Researcher: The binder covers a surface of a RidA family protein from Alphaproteobacteria, formed mainly by a helix and the stretch of chain that follows it.

The target sequence is MIRRFPGNRTGRCGAVVHNGLVYAVATDTSSANGIEMQTRKALAELESQLAEAGSGKSGLLQATVYLRNMDDKAAMDAVWCDWIGCQDNWPQRACVGTDLAGNDLIEIVVTAAVLD

The starting binder, an 85-residue minibinder, is MRFPEFLPPAVRAEIARLLAEHFDDVERVEVRSDGEYRFVMATVFFSPPEGTGVNGVVWPEPGASAEDVARRLAAKVRENRAASR

Co-folded model of the target and the binder:
């Protein structure tokens, strides 16, 4: 059974759960200045979505981080590493440079396991 | 190298040594820094039976001492270590 958790945008939801897996996407909708704050806010949104879906950072399996500017990778990494913390939480991760909508500097796509 | 180092190797080694003193059962400490974004990142790897690495990151003000940086890194590592439970 597919479970869908509401989001704020027409035509898509905040998170989807199927077969014990969580599919979620996060960004900073407030358009904060700079990559460090946008990363913090995107991670806060992600953490909230994972919690609603019965997961958390300890359930992360894979993450893809999209950056508008790869020059921002070091700053994003510092915020990410501060957040992810313990090695027991570390997912597979790719970081890819690409254009993003509006004022978004970062978008994070993850798969996580539902936790018990 | 993805992170340009701005701290001399001796300063990074001192921060690692001081950071390790804040914990029991440390296997090793890795310290990196970035001069452009002005952060210091450490990973503390704990000995068995814990056997895990824990990150800490700080954005120190200019002129911060190795002792102050290590103390602040230790606080972050403790927070992250506790949150994994």
């Amino acid at each position: 059974m597919i479970r869908r958790f509401p989001g704020n945008r027409t035509g898509r939801c905040g998170a989807v759960v199927h077969n014990g897996l969580v599919y979620a996407v996060a960004t900073d909708t407030s358009s904060a200045n700079g990559i460090e704050m946008q990363t913090r806010k995107a991670l806060a949104e992600l953490e909230s979505q994972l919690a609603e879906a019965g997961s958390g950072k300890s359930g992360l399996l894979q993450a893809t981080v999209y950056l508008r500017n790869m020059d921002d990778k070091a700053a994003m990494d510092a915020v990410w590493c501060d957040w992810i913390g313990c090695q027991d939480n570390w997912p597979q991760r790719a970081c890819v440079g690409t254009d993003l909508a509006g004022n978004d500097l970062i978008e994070i796509v993850v798969t996580a396991a539902v936790l018990d | 190298m993805r992170f340009p180092e701005f701290l001399p190797p001796a300063v990074r080694a001192e921060i690692a040594r001081l950071l390790a003193e804040h914990f029991d059962d440390v296997e090793r400490v890795e310290v990196r820094s970035d001069g452009e974004y002005r952060f210091v990142m450490a990973t503390v790897f704990f000995s068995p039976p814990e056997g895990t690495g824990v990150n800490g990151v700080v954005w120190p003000e200019p002129g911060a001492s190795a002792e102050d940086v290590a103390r602040r890194l230790a606080a972050k590592v403790r927070e992250n270590r506790a949150a994994s439970r």

How do they meet?

Modeller: The binder's sheet and adjoining loops lie over the target helix at A74, A78 and C81. The binder's third strand makes backbone hydrogen bonds with target G85 and Q87, and its third helix reaches target D82 and C86. All structures here are computed, and every effect on binding is a prediction model's judgement of the interface, not a measurement.

Researcher: The first round is W59E in a binder loop. What does the tryptophan touch?

Modeller: It hydrogen-bonds to target E36 and rests on A78. The substitution is predicted to weaken binding greatly, and the starting design remains the parent sequence. The binder no longer has a reliably predicted position on the target. Glutamate probably fails to replace the ring's packing and brings negative charge near E36.

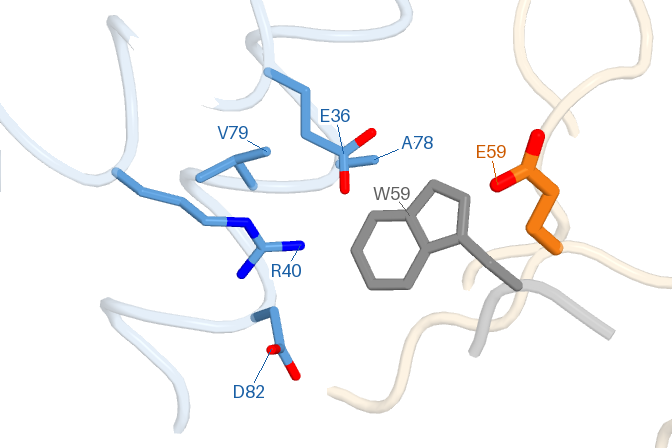
W59E near target E36, A78 and D82, with the old side chain gray, the new one orange and target residues blue. Each close-up shows one of several predicted models, with close polar atoms joined by dashes; only those that persist from model to model count as bonds in the text.

Researcher: What about G53S with A83E?

Modeller: Binder G53, in the third strand, bonds to target Q87 through its backbone, while A83, in the third helix, has no lasting contact. The pair is about level by the score and is not kept. S53 adds a hydrogen bond to Q87, and E83 forms a salt bridge with target K57. Binder Y37 and N55 lose bonds to the target backbone, which may offset the gains.

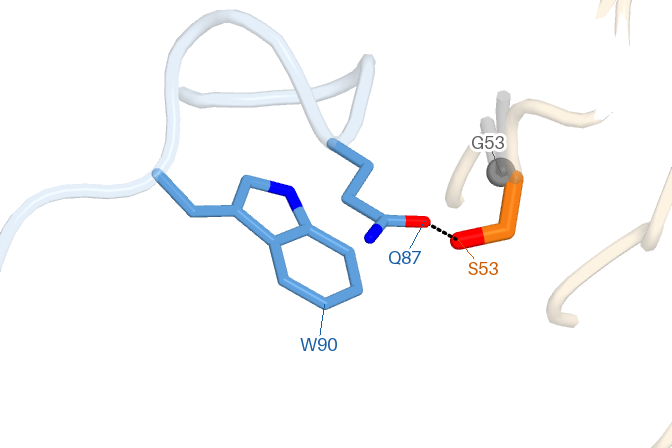
G53S beside target Q87 and W90.

Researcher: And M41Q with W59Y?

Modeller: Binder M41, in the second strand, lies against target C81, and W59 meets E36 and A78. Together the substitutions are inferior by the score, so the parent sequence stands. Q41 still touches C81, whereas Y59 leans on E36 without the hydrogen bond or the A78 contact. That loss is a plausible cause, though the two effects are not separated.

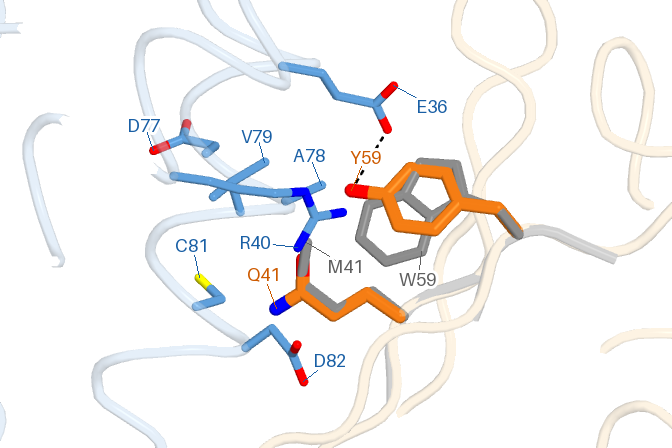
W59Y and M41Q among target E36, A78 and C81.

Researcher: What does T52R do?

Modeller: This third-strand threonine touches target C86 and hydrogen-bonds to D88. Arginine is predicted to strengthen binding and enters the parent sequence. It keeps the C86 contact and forms a salt bridge with D88, while binder W59 gains contact with target D82. A long, positive side chain likely suits this spot because it can both pack and pair with the acid.

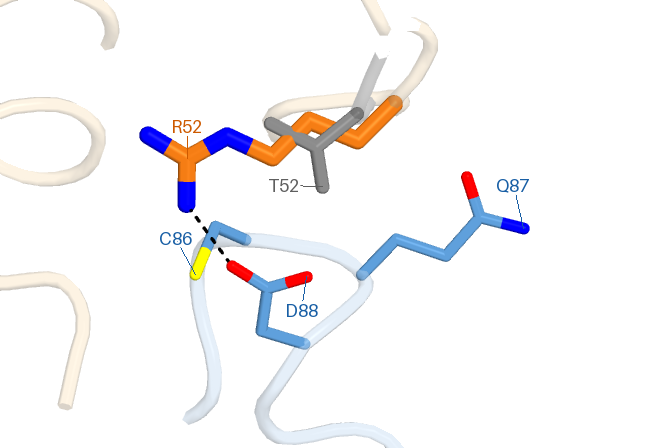
T52R with target C86, Q87 and D88.

Researcher: Next comes R52Y with V57I.

Modeller: Binder R52 holds that salt bridge, and V57, further along the strand, sits against target A78, C81 and D82. This variant is far inferior by the score and is dropped. Y52 touches C86, Q87 and D88 but offers D88 only a hydrogen bond. I57 keeps the valine's partners, and binder N80 loses its bond to the D82 backbone. The missing charge, the extra bulk at 57, or both could be responsible.

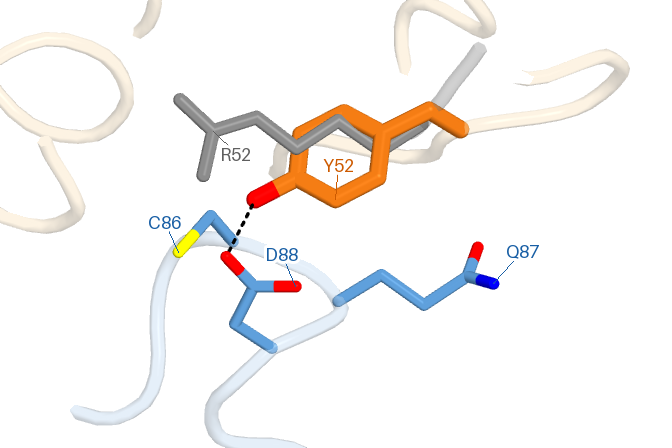
R52Y with target C86, Q87 and D88.

Researcher: How does G53S fare alone?

Modeller: The glycine meets target Q87 only through its backbone. Serine is predicted to weaken binding, so glycine stays. S53 adds a hydrogen bond to Q87 and packs against Q87 and W90, but binder N55 and N80 lose their bonds to the backbone of target C81 and D82. Even a small side chain may nudge the neighbouring interface out of place.

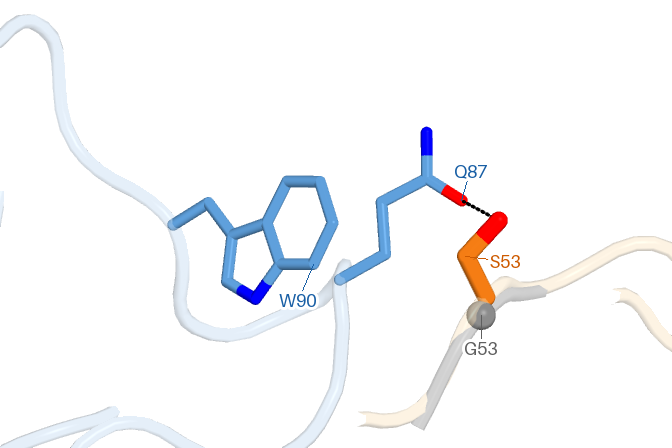
G53S next to target Q87 and W90.

Researcher: And G53N with N55H?

Modeller: Binder G53 pairs with target Q87, while N55, on the same strand, touches C81 and G85 and bonds to the backbone of both. By the score the combination is inferior, and the parent sequence is unchanged. Both new residues reach target W90, and N53 adds a bond to Q87. H55 keeps the backbone pairing with G85 but lacks the asparagine's side-chain bonds. Crowding near W90 is one possible explanation.

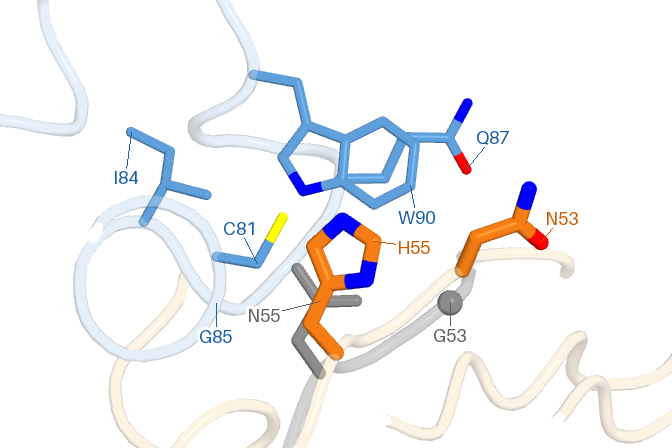
N55H and G53N near target C81, G85, Q87 and W90.

Researcher: What happens with Y37F and A83E?

Modeller: Binder Y37, in a loop, touches target A75 and bonds to the backbone of D71, and A83 has no regular partner. The pair is predicted to strengthen binding, and both substitutions join the parent sequence. F37 keeps the A75 contact without the hydrogen bond, and E83 has no steady contact here. A nonpolar ring may suit the alanine surface, but the contacts do not explain the gain or show which substitution supplies it.

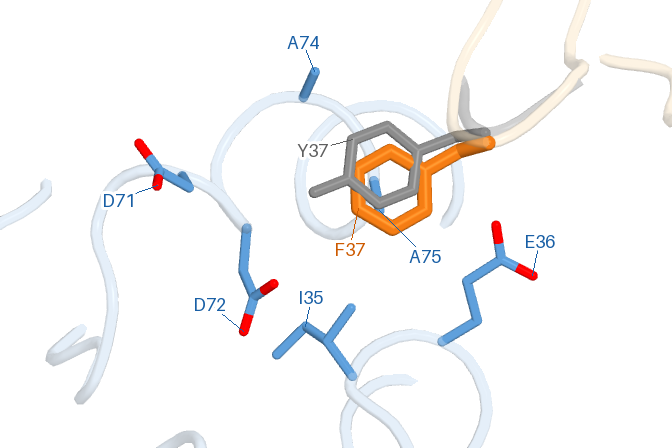
Y37F near target D71, A74 and A75.

Researcher: Now F37Y with G53S?

Modeller: Binder F37 rests on target A75, and G53 bonds to Q87. The result is inferior by the score, and neither is adopted. Y37 adds contacts with target I35 and E36 and a hydrogen bond to D72. S53 again presses against Q87 and W90, while binder N55 loses its bond to C81. This round cannot divide the cost between them.

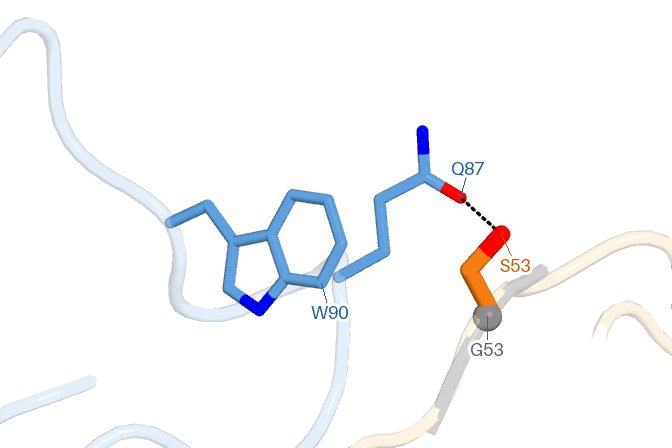
G53S alongside target Q87 and W90.

Researcher: Then G53S by itself, on this parent sequence?

Modeller: Starting from the same backbone bonds between glycine and target Q87, serine is predicted to weaken binding and is set aside. The added contacts with Q87 and W90 recur, as does the loss of binder N55's bond to C81. Serine alone could therefore account for the previous round. More contacts need not make a better fit.

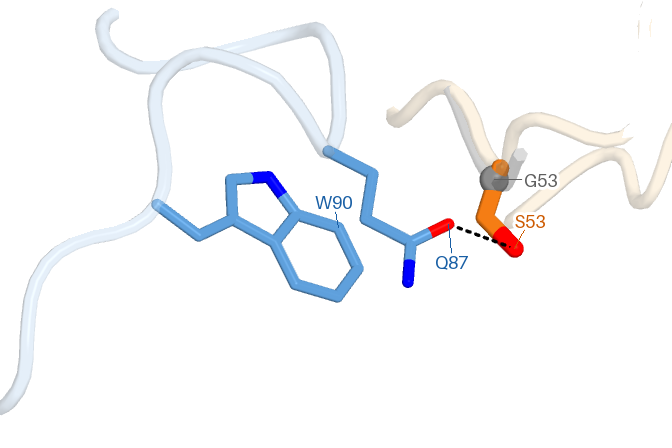
G53S with target Q87 and W90.

Researcher: What about V57M?

Modeller: The binder's valine nestles among target A78, C81 and D82. Methionine is predicted to weaken binding sharply, so valine remains. M57 loses C81, binder N55 loses some of its hold on G85, and W59 loses its bond to E36. The longer side chain probably fits poorly and disturbs its neighbours on both sides.

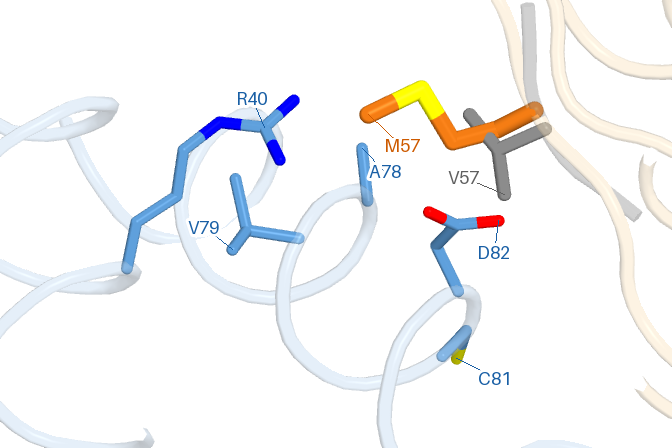
V57M near target A78, C81 and D82.

Researcher: And M41K?

Modeller: The binder's methionine lies on target C81. Lysine leaves predicted binding essentially unchanged and is not carried forward. K41 keeps that contact and adds a salt bridge to target D77. Its long chain seems able to stand in for methionine, while the cost of taking charges out of water may cancel the bridge's benefit.

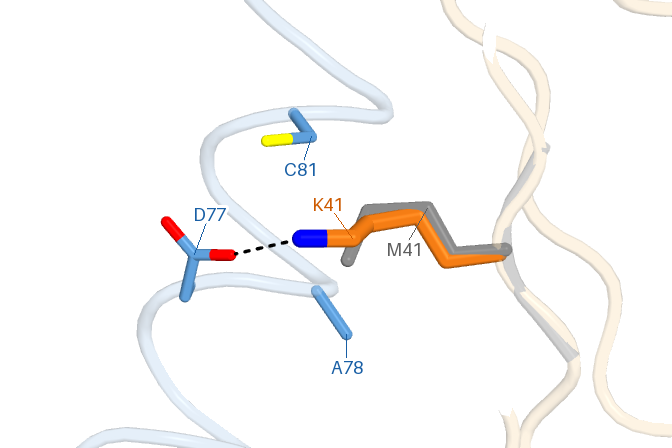
M41K with target D77, A78 and C81.

Researcher: What does F39E do?

Modeller: Binder F39, in the second strand, covers target A74 and A78. Glutamate is far inferior by the score, and the parent sequence keeps its ring. E39 touches only A78, and binder K76 loses its salt bridge with target D82. Alanines give a charge nothing to pair with, so this patch likely needs broad nonpolar cover.

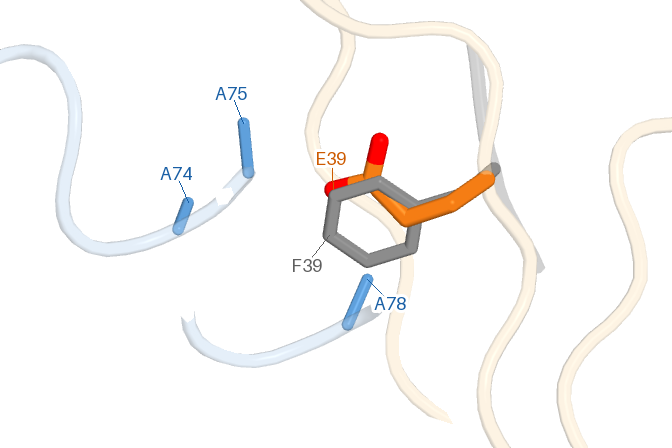
F39E over target A74, A75 and A78.

Researcher: How about W59H?

Modeller: In this parent sequence, binder W59 bonds to target E36 and packs against A78, V79 and D82. A large weakening of binding is predicted, so tryptophan stays. H59 keeps the hydrogen bond but none of the packing, and the salt bridge from binder K76 to D82 goes too. This suggests that the big ring's surface matters and the hydrogen bond alone is not enough.

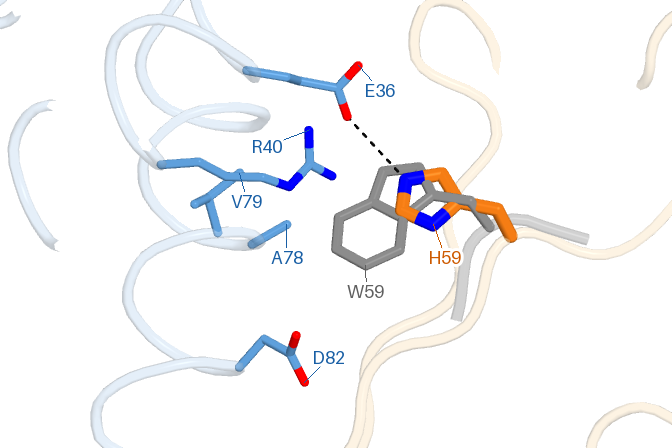
W59H among target E36, A78, V79 and D82.

Researcher: What of P8D with N55V?

Modeller: Binder P8 sits in a loop with no stable target contact, and N55 touches and bonds to target C81 and G85. This variant is superior by the score and becomes the parent sequence. D8 has no stable contact either. V55 gives up the side-chain bonds but retains the packing and the backbone pairing with G85. Binder F37 now reaches target A74, M41 reaches A78, and V57 trades its C81 contact for a backbone bond to D82. Valine favors strands and may seat the sheet better, although a contribution from D8 cannot be excluded.

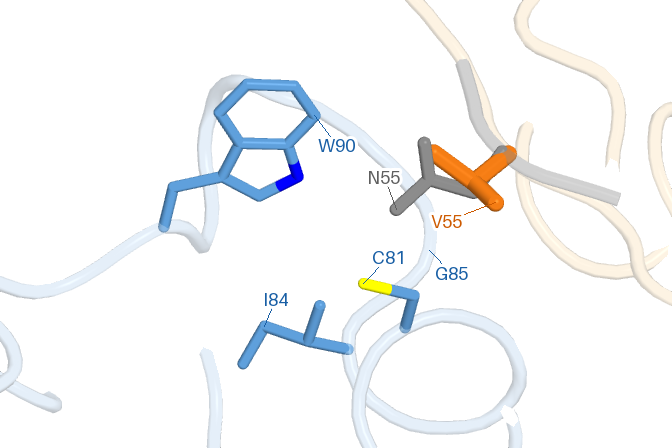
N55V with target C81, G85 and W90.

Researcher: And F37L with F45N?

Modeller: Binder F37 covers target A74 and A75, while F45, in the second strand, only grazes Q87. The pair is predicted to weaken binding greatly and is discarded. Both replacements keep those contacts, though binder F39 loses A74. That hardly explains so large a drop. Losing either ring might also unsettle the binder's own packing.

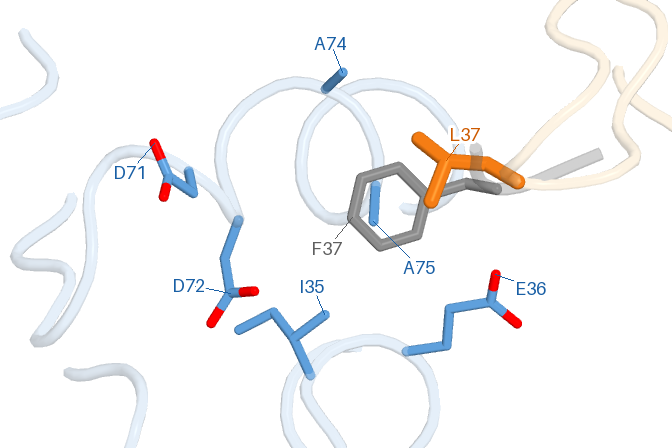
F37L near target A74 and A75.

Researcher: What about F39T with V55Y?

Modeller: Binder F39 spans target A74 and A78, and V55 sits on C81 and G85. By the score this is far inferior, leaving the parent sequence as it is. T39 loses A74, while Y55 extends to target I84 and W90. The contacts that binder F37, M41 and V57 gained alongside V55 disappear. Less cover at 39 and more bulk at 55 may both contribute.

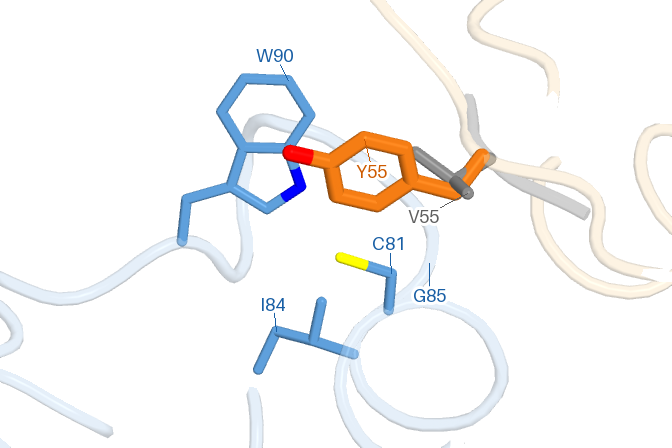
V55Y among target C81, I84, G85 and W90.

Researcher: And V55F alone?

Modeller: The valine packs on target C81 and G85 and pairs with the G85 backbone. Phenylalanine is predicted to weaken binding, so valine is retained. F55 keeps those contacts and reaches I84 and W90, but binder W59 loses its packing against E36. A ring here probably shifts the binder, which would fit the variants containing histidine and tyrosine too.

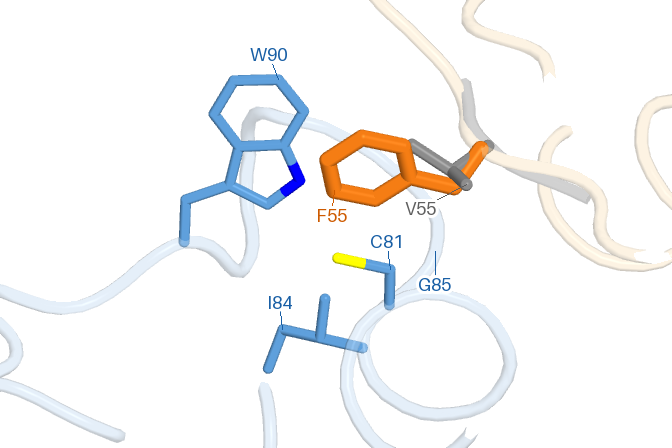
V55F among target C81, I84, G85 and W90.

Researcher: Which design comes out best overall?

Modeller: The one carrying P8D, Y37F, T52R, N55V and A83E. It is far superior to the start by the score, with a confidently predicted interface in which binder E83 forms a salt bridge with target K57.

Its sequence is MRFPEFLDPAVRAEIARLLAEHFDDVERVEVRSDGEFRFVMATVFFSPPEGRGVVGVVWPEPGASAEDVARRLAAKVRENRAESR

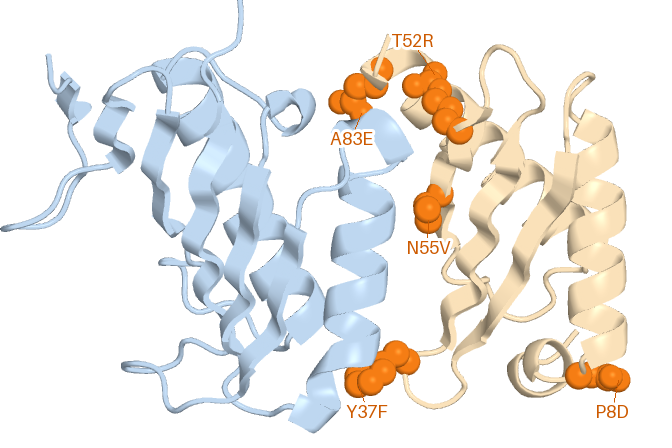
The whole final complex, with the target pale blue, the binder pale orange and side chains that differ from the start as orange spheres.

Researcher: So what does this target want from a binder?

Modeller: The predictions favor broad nonpolar cover over target A74, A75 and A78, supplied by binder F37, F39 and W59, with the tryptophan also bonding to target E36. Binder position 41 accepts methionine or lysine against C81. Along the third strand they favor compact residues: glycine at 53 and valine at 55 and 57, whose backbones bond to target Q87, G85 and D82. They also favor a positive charge at binder 52, facing target D88, while binder K76 pairs with D82 without having been varied. They argue against acids at binder 39 or 59, smaller rings at 59, and added bulk at 53, 55 or 57, even when that bulk makes new contacts.